User: The target is ferredoxin from Halobacteria: MYDVTFHLEDATETVEIAPDEYVLEAAERADLDLPHSCRSGMCTSCVGELLEGELDGSEGTALPADRAADGYVLLCCAVPLADCEIRVGERVQNELLGLDAR
The binder is an antibody Fv, HC and LC, each numbered sequentially from its first residue: VH: QVQLVESGGNVVQPGRSLRLSCTASGFTFSKHAMHWVRQAPDKGLEWVAIIWHDGGDKFYADSVKGRFTISRDNSKDTLYLQMNSLRAEDTAVYYCAKDKYAGVISWLPSVWGQGTTVTVSS VL: DIQMTQSPSTLSASVGDRVTITCRASQSISYRLAWYQQKPGKAPKLLIYKADRLRSGVPSRFSGSGSGTEFTLTISGLQPDDFATYYCQQSLSEATFGQGTKVEIK

Here is the predicted structure of the unmutated complex.
């Protein structure tokens, strides 16, 4: 089990997540309402930014490699490899899409 | 906690070879790209090489191309640098470092080992 | 190759000072810039990545800014632990480092 801390705009929440459990599913189990749509890695609605720790996001094929190199991960199909800190929410989606300044 | 430990540094004459090793623990080694970075005495940092997580893609600084080979053994969580045709200007502390994110090359050596010293002199 | 030039090369400061180190890239690197701290006999430590993202555990007196070709590292309220050499590094492509800035006690 890993401690995964979600950084929302004005709050933080920590959830214990198993190494084989998808991050989005675990967040929903803990009553966090995170953005999502396809749940299969075919869109970017579930994107988060990895701040610390390690995620395996390799199933998220909609995410371009240069965005993955900037620490973005599709949480609907990502699993934790360590304790993590992840920034989440609509602003992260907007950054990925170029709709907001960093 | 992430740990990287380099070994294999020695004093050798020009033209000789050395092999450096870096053992890793505290992270999933097989999912991360790995770097070698060196620092000559009283000088700045110089990136040397990077290897993809599966050992496929490798990239080298021009100063070492054709002489150095980066490799890894994911079953032993170990990174290697084979250094051939050593020159005086290769004298440095050699660090291994973990690239920050799994499954990509981010060009961010985020956690570094303590270094191993290579001295090339007549 | 992308050349990274730091200024100043050496900086003398007192505890409590605000210090600023600059880093210039030979071409635009967007926000793909990291800062490292290195103490004598020790490996570098990553402080800041993506120009302004502070690594977890790094004191909040460190901050980074800039984009394109010009970047700054600022230490607000210098502490004894902050006397070290600082390197910038572009993370757009094959990593290249600035030549370093040594921060010394005045």
């Amino acid at each position: 089990m890993y401690d995964v801390t979600f950084h929302l705009e004005d709050a933080t929440e920590t959830v214990e997540i198993a190494p084989d459990e998808y991050v989005l599913e675990a967040a929903e189990r803990a009553d966090l309402d995170l953005p999502h749509s396809c749940r299969s890695g075919m869109c970017t609605s579930c994107v988060g930014e990895l701040l610390e720790g390690e995620l395996d996001g390799s199933e998220g094929t909609a995410l371009p490699a240069d965005r993955a190199a900037d620490g973005y991960v599709l949480l609907c199909c990502a699993v934790p490899l360590a304790d993590c800190e992840i920034r989440v929410g609509e602003r992260v989606q907007n950054e990925l899409l170029g709709l907001d300044a960093r | 906690q992430v740990q990287l430990v380099e070994s294999g540094g020695n004093v050798v004459q020009p033209g000789r070879s050395l092999r450096l090793s870096c053992t890793a623990s505290g992270f999933t080694f097989s999912k991360h790209a790995m770097h070698w970075v060196r620092q000559a005495p009283d000088k700045g940092l110089e990136w040397v090489a990077i290897i993809w997580h599966d050992g496929g893609d490798k990239f080298y600084a021009d100063s070492v191309k054709g002489r150095f080979t980066i490799s890894r053994d994911n079953s032993k969580d170990t990174l290697y640098l084979q250094m051939n045709s050593l020159r005086a200007e290769d004298t440095a502390v050699y660090y291994c470092a973990k690239d920050k994110y799994a499954g990509v090359i981010s060009w961010l050596p985020s956690v570094w080992g303590q270094g191993t010293t290579v001295t090339v002199s007549s | 190759d992308i050349q990274m030039t730091q200024s100043p090369s050496t900086l003398s400061a007192s505890v409590g000072d605000r210090v600023t180190i600059t880093c210039r890239a030979s071409q635009s690197i967007s926000y793909r810039l990291a800062w490292y701290q290195q103490k004598p006999g020790k490996a570098p430590k990553l402080l800041i990545y993506k120009a302004d993202r502070l690594r977890s555990g790094v004191p909040s007196r460190f901050s980074g800014s800039g984009s394109g070709t010009e970047f700054t590292l600022t230490i607000s309220g210098l502490q004894p632990d902050d006397f070290a050499t600082y390197y910038c590094q572009q993370s757009l492509s094959e990593a290249t480092f600035g030549q370093g800035t040594k921060v010394e006690i005045k």
All structures and all verdicts on binding here are computed predictions; none of them has been measured.
What happens with LC Y31→F + Y49→V, in CDR-L1 and the framework?

Reply: This variant is predicted to bind better than the start, so it becomes the incumbent. LC Y31 hydrogen-bonds to target D70 and lies against D70 and R102; F31 loses the hydrogen bond but keeps both neighbors. Y49 only grazes L50 and L51, and V49 has no lasting contact. Perhaps the phenyl ring suits this spot without its hydroxyl, but the two changes come together and the contacts don't settle which one helps.

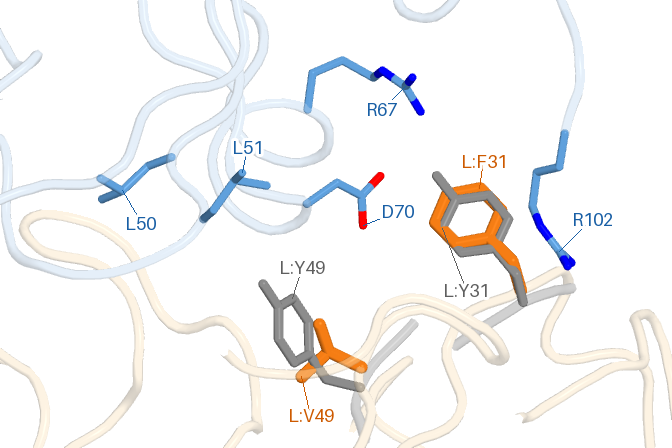
Close-up of LC Y31→F and Y49→V near target residues L50, L51, R67, D70 and R102, with old side chains gray, new ones orange and the target's residues blue. These views use one predicted model apiece and draw its polar contacts as dashes; some don't hold up in repeat predictions, and the text doesn't count them.

User: From there, what does LC F31→R + R53→S do, in CDR-L1 and CDR-L2?

Reply: It is predicted to bind worse, and the incumbent stays. F31 rests on target D70 and R102, whereas R31 brings a second positive charge near R102. R53 forms salt bridges with E49 and E95; S53 has only a hydrogen bond to R102. LC R32 gains a hydrogen bond to the backbone of D66. Repulsion at R102 and the lost charge pairs are both plausible causes, and this variant can't separate them.

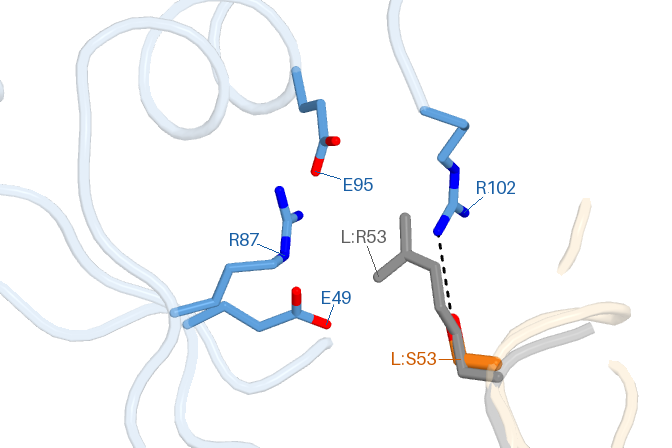
Close-up of LC R53→S with target residues E49, R87, E95 and R102.

User: And HC H32→K + Y101→H, one in CDR-H1 and one in CDR-H3?

Reply: The prediction is weaker binding, so neither change is kept. K32 stays against target E54 and swaps H32's hydrogen bond for a salt bridge. Y101 touches L50, A69, D70 and G71, while H101 reaches only L50 and G71. The smaller ring's lost contact may outweigh the new charge pair, though the two changes are not tested apart.

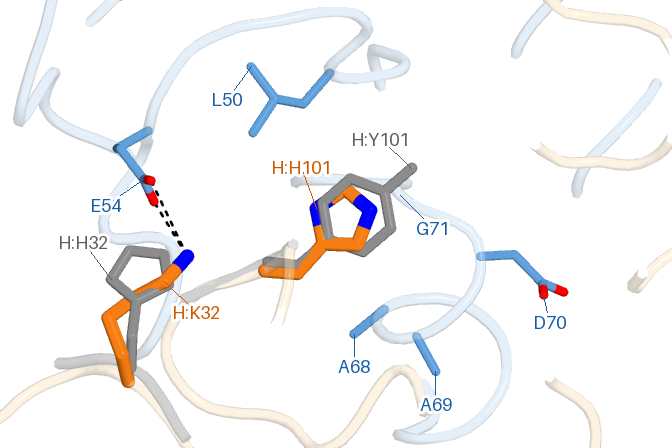
Close-up of HC Y101→H and H32→K with target residues L50, E54, A68, A69, D70 and G71.

User: What about HC H53→Y, a single change in CDR-H2?

Reply: Predicted binding is about the same, and the incumbent is retained. Neither H53 nor Y53 has a lasting contact with the target. A larger aromatic ring probably counts for little where it has nothing to lean on.

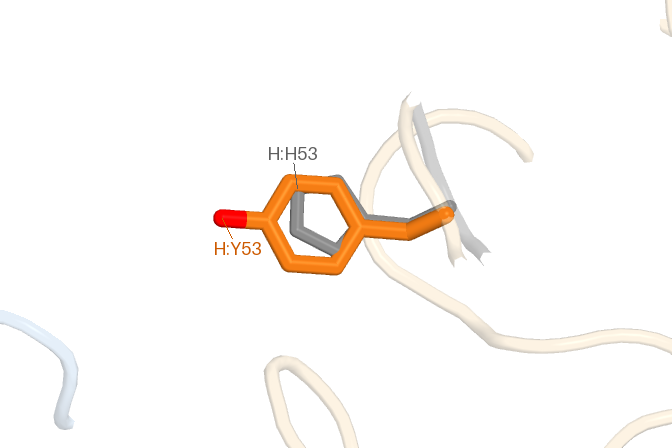
Close-up of HC H53→Y, with no target residue close enough to be drawn.

User: Now HC A102→G in CDR-H3 + LC R32→G in CDR-L1.

Reply: This variant is predicted to bind far worse, and the incumbent holds. In the incumbent, A102 lightly touches target L55 and L81, while LC R32 pairs with D70 despite having R67 nearby. The model finds no reliable placement for the variant, so its new contacts can't be read. Glycine has no side chain to replace R32's charge, which may matter, but the pair leaves the blame unassigned.

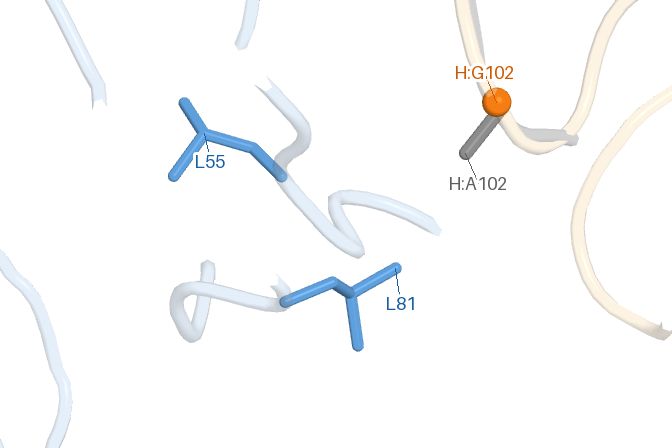
Close-up of HC A102→G, laid onto the earlier design's pose, with target residues L55 and L81.

User: How does LC R53→P + R55→I fare, both in CDR-L2?

Reply: It is predicted to bind more weakly, and is not carried forward. R53 has salt bridges with target E49 and E95, and R55 has one with E52. P53 only brushes R102 and I55 only brushes E52. Uncharged side chains can't replace those pairings with acids, a likely reason for the drop, although the share of each position is unknown.

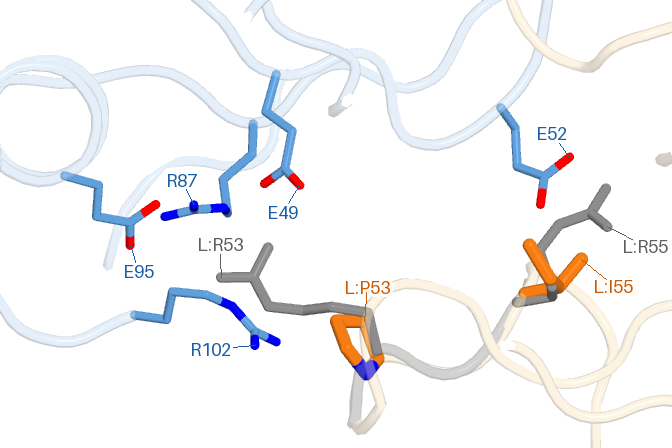
Close-up of LC R53→P and R55→I with target residues E49, E52, R87, E95 and R102.

User: Suppose LC R53 becomes aromatic: R53→Y in CDR-L2, + S91→Y + L92→S in CDR-L3?

Reply: That is predicted to bind worse; the incumbent is unchanged. Y53 gives up the salt bridges with target E49 and E95 and settles against L51. Positions 91 and 92 have no lasting target contact before or after. K50 now also touches R102, but S56 loses its hydrogen bond to E85. Here the ring's contact with L51 may not repay the lost charge pairs.

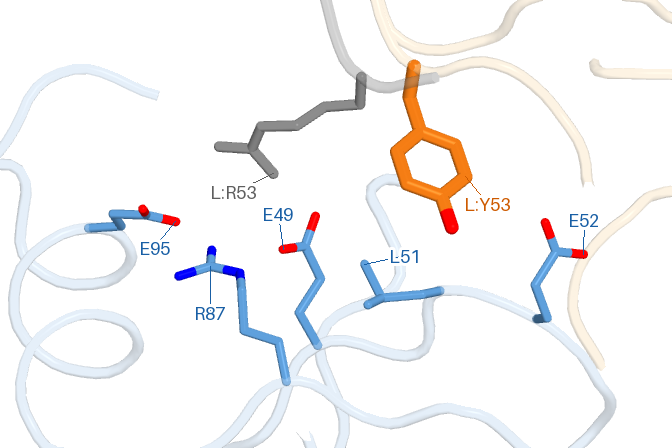
Close-up of LC R53→Y with target residues E49, L51, E52, R87 and E95.

User: Back to CDR-H1: what does HC H32→L do alone?

Reply: It is predicted to bind better, and L32 joins the incumbent. H32 both hydrogen-bonds to target E54 and rests on it; L32 keeps only the resting contact. The contact list alone doesn't explain a gain. One possible reading is that burying the polar histidine costs more than its hydrogen bond returns.

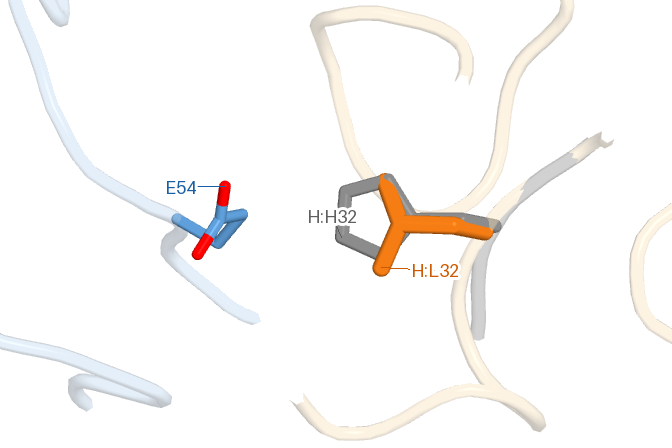
Close-up of HC H32→L with target residue E54.

User: With L32 in place, what about LC V49→Y + R53→Y + L92→S, across the framework, CDR-L2 and CDR-L3?

Reply: This one is predicted to bind more tightly, and all three changes are carried forward. Y49, restoring the starting residue, hydrogen-bonds to the backbone of target L51, where V49 has no lasting contact. Y53 loses R53's salt bridges but hydrogen-bonds to E49 and lies against E49 and L51. Position 92 still touches nothing lasting. R55 loses some contact with E52, and S56 its hydrogen bond to E85. The two tyrosines may work together, since R53→Y did not help alongside V49, but other differences between those variants keep this tentative.

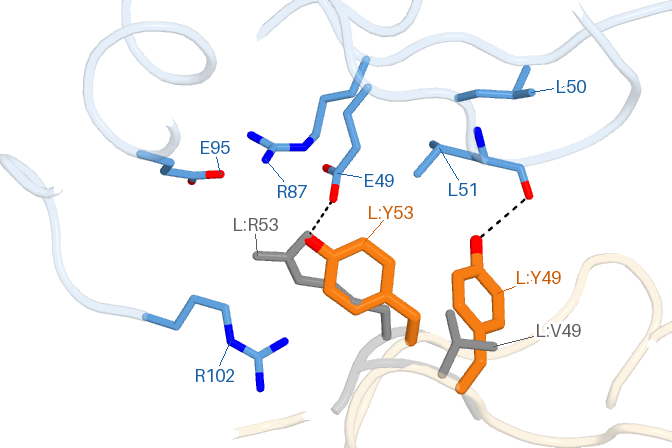
Close-up of LC R53→Y and V49→Y with target residues E49, L50, L51, R87, E95 and R102.

User: Next, HC K31→R + L32→T in CDR-H1, with LC R32→Y in CDR-L1?

Reply: It is predicted to bind far worse, so the incumbent stands. R31 gains contacts: salt bridges with target E54 and D56, plus a hydrogen bond to the backbone of L55. T32, however, loses L32's contact with E54, and LC Y32 replaces a salt bridge to D70 with a hydrogen bond. Elsewhere, HC K98 loses its salt bridge with E54 and LC F31 its contact with D70. Losing leucine's bulk and R32's charge may outweigh the gains, but three changes are mixed here.

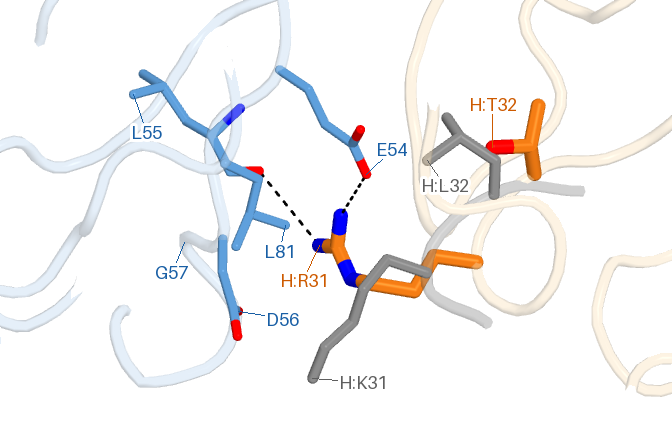
Close-up of HC K31→R and L32→T with target residues E54, L55, D56, G57 and L81.

User: Does more bulk in CDR-H3 help: HC V104→I + I105→M, with LC R55→N in CDR-L2?

Reply: The variant is predicted to bind far worse and is dropped. I104 keeps V104's contact with target A68 and A69 and adds A65; M105 grazes A69 just as I105 does. N55 loses the salt bridge with E52, and S56 loses its backbone hydrogen bond there. The missing charge pair is a plausible cause, but extra bulk at 104 can't be cleared.

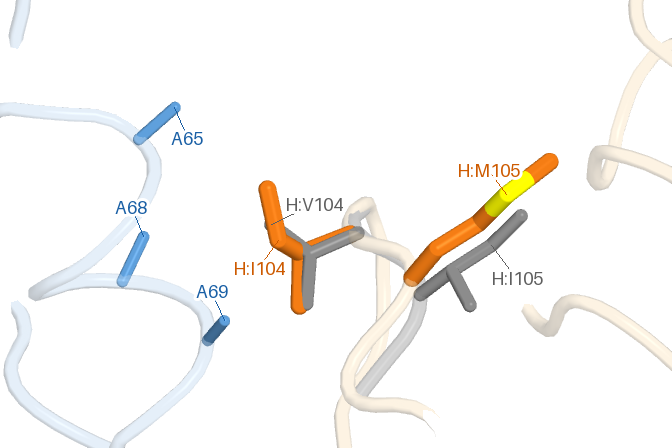
Close-up of HC V104→I and I105→M with target residues A65, A68 and A69.

User: And HC Y101→I in CDR-H3 + LC F31→S in CDR-L1 + Y49→L in the framework?

Reply: Predicted binding is far worse; the incumbent remains. I101 touches only target G71, where Y101 also reaches L50, A69 and D70. S31 loses F31's contact with D70 and R102, and L49 loses the hydrogen bond to the backbone of L51. Y53 also lets go of E49. Three aromatic rings disappear together, which likely strips away contact, but no single loss can be ranked.

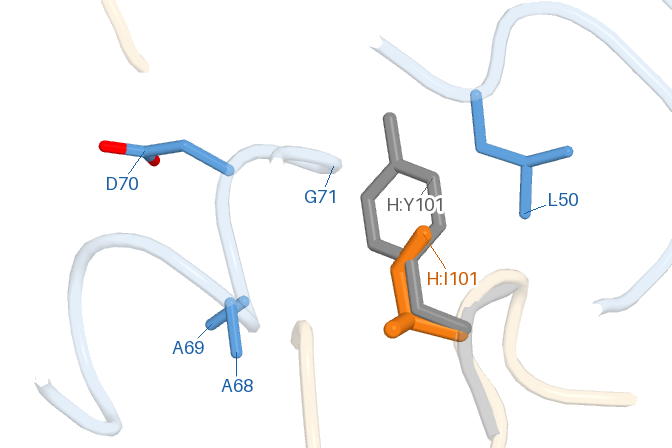
Close-up of HC Y101→I with target residues L50, A68, A69, D70 and G71.

User: What if LC Y53→K, in CDR-L2, is the only change?

Reply: It is predicted to bind worse, so Y53 stays. K53 makes a salt bridge with target E49 but sits near positively charged R87 and loses Y53's contact with L51. D52 also loses its salt bridge with R102, while S56 regains a hydrogen bond to E85. Repulsion from R87 and the missing ring probably cost more than the new charge pair brings.

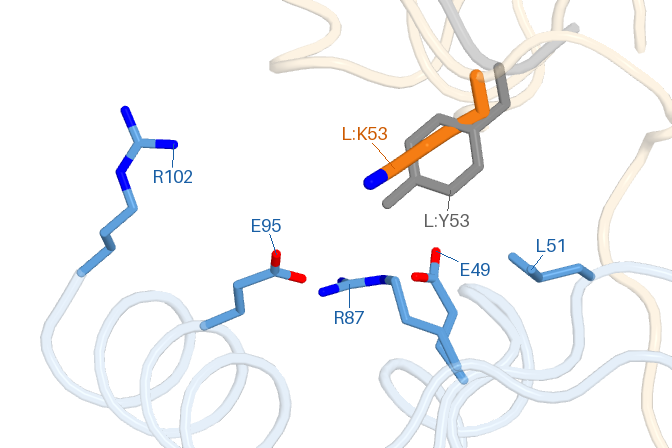
Close-up of LC Y53→K with target residues E49, L51, R87, E95 and R102.

User: Try polar side chains: HC V104→T in CDR-H3 + LC Y49→Q in the framework.

Reply: That pair is predicted to bind far worse, and the incumbent is kept. T104 still touches target A68 but not A69. Q49 has no lasting contact, so Y49's hydrogen bond to the backbone of L51 is gone, and neighboring Y53 loses E49 too. Threonine's polarity may suit the alanine surface less well than valine, but the losses around Y49 are an equally open explanation.

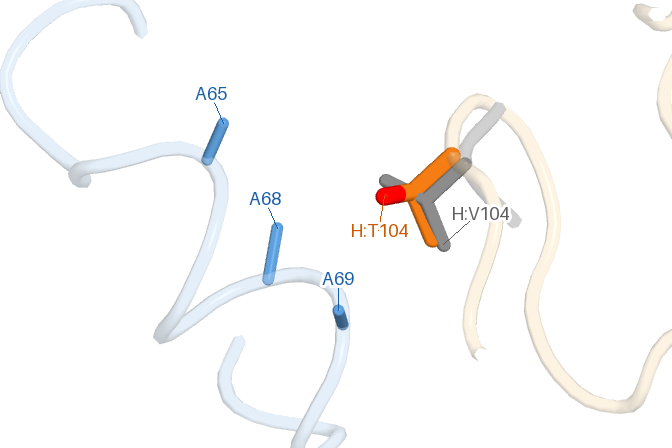
Close-up of HC V104→T with target residues A65, A68 and A69.

User: Returning to CDR-H1, how does HC L32→E do by itself?

Reply: It is predicted to bind more weakly, and L32 is retained. E32 puts a negative charge beside target E54, where L32 simply rests. HC K100 also loses its hydrogen bond to the backbone of L51, and LC R55 its salt bridge with E52. Repulsion between the two acids is the likely trouble.

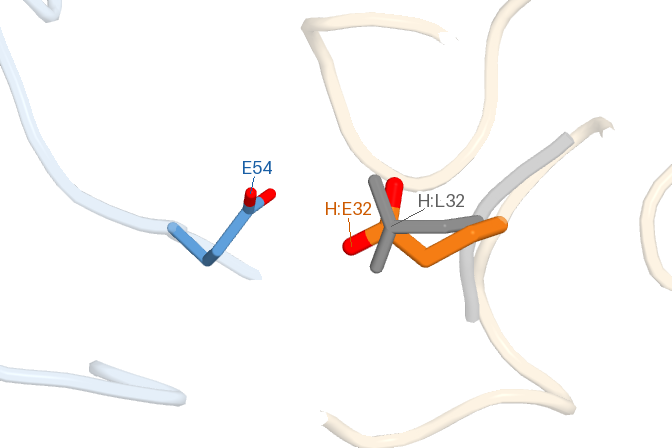
Close-up of HC L32→E with target residue E54.

User: What about HC V104→P in CDR-H3 + LC Y53→F in CDR-L2?

Reply: The prediction is far worse binding, and the incumbent holds. P104 touches target A65 and A68 but loses A69. F53 still rests on E49 and L51 and adds R102, yet lacks the hydroxyl that lets Y53 hydrogen-bond to E49. Proline's rigidity may disturb the loop, though the lost hydrogen bond could contribute as well.

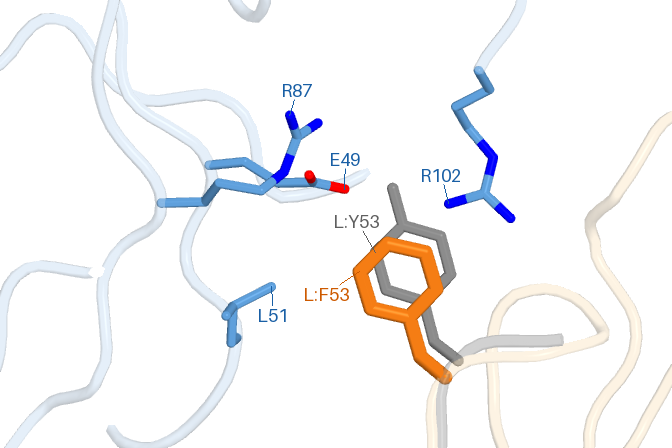
Close-up of LC Y53→F with target residues E49, L51, R87 and R102.

User: Within CDR-H3, can bulk be moved: HC Y101→A + S106→Y?

Reply: This is predicted to bind far worse and isn't adopted. In the incumbent, Y101 covers target L50, A69, D70 and G71, and S106 rests on A69. The variant has no trustworthy predicted placement, so its contacts are unknown. Alanine is too small to replace Y101's ring, and tyrosine may be too large beside A69; either could be responsible.

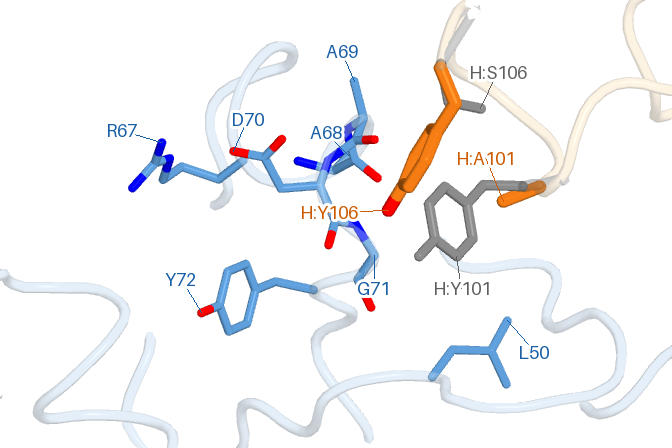
Close-up of HC Y101→A and S106→Y, laid onto the earlier design's pose, with target residues L50, R67, A68, A69, D70, G71 and Y72.

User: And HC K100→N in CDR-H3 + LC F31→Q + R32→Q in CDR-L1?

Reply: It is predicted to bind far worse, leaving the incumbent in place. K100 hydrogen-bonds to the backbone of target L51, F31 rests on D70 and R102, and R32 pairs with D70. Again the model gives no dependable placement to compare. The changes remove two positive charges and an aromatic ring, a plausible but undivided loss.

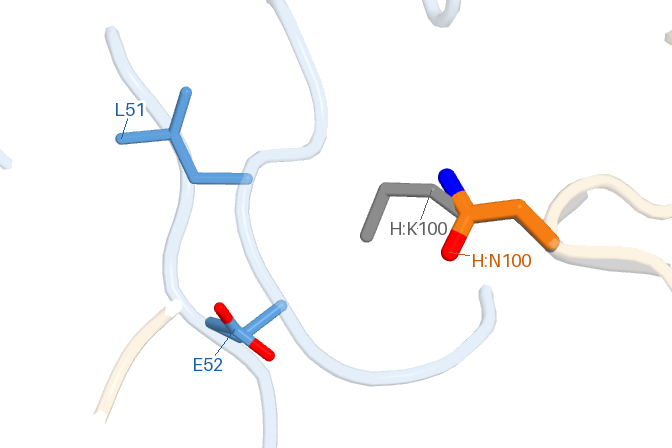
Close-up of HC K100→N, laid onto the earlier design's pose, with target residues L51 and E52.

User: Which design is best overall, then?

Reply: The incumbent after LC V49→Y + R53→Y + L92→S is the best, and it is predicted to bind far better than the start. It differs from the start by HC H32→L and LC Y31→F, R53→Y and L92→S; Y49 is back to its original identity.
The final sequences, HC and LC: VH: QVQLVESGGNVVQPGRSLRLSCTASGFTFSKLAMHWVRQAPDKGLEWVAIIWHDGGDKFYADSVKGRFTISRDNSKDTLYLQMNSLRAEDTAVYYCAKDKYAGVISWLPSVWGQGTTVTVSS VL: DIQMTQSPSTLSASVGDRVTITCRASQSISFRLAWYQQKPGKAPKLLIYKADYLRSGVPSRFSGSGSGTEFTLTISGLQPDDFATYYCQQSSSEATFGQGTKVEIK

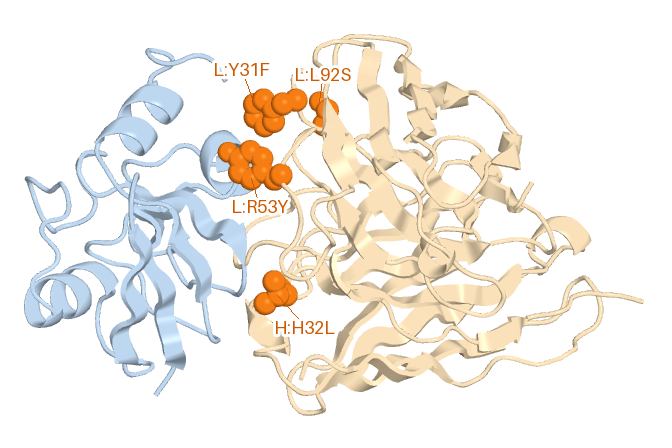
The whole final complex, with the target pale blue, the binder pale orange and the side chains that differ from the start shown as orange spheres.

User: So what does this target want from a binder?

Reply: The predictions favor positive side chains facing its acids: HC K31 at D56, HC K98 at E54, and LC R32, K50 and R55 at D70, E49 and E52. Every variant that removes R32 or R55 does worse, always alongside other changes.

Charge isn't the answer everywhere. At HC 32, the predictions favor leucine against E54; glutamate alone does worse, and lysine and threonine fail only in mixed variants. At LC 53, they favor tyrosine over lysine in the present design, with Y49 alongside it, touching E49 and L51.

CDR-H3 appears to need a broad aromatic at Y101, over L50, A69, D70 and G71, and a compact nonpolar side chain at V104, against A68 and A69. Every replacement tried at either position does worse, though never alone. LC F31 likewise looks best left aromatic beside D70 and R102.

What to avoid, as far as the predictions show, is an acid beside E54, extra positive charge near R87 or R102, and trading Y101 for something smaller. HC 53 seems to matter little, since it has no lasting contact with the target.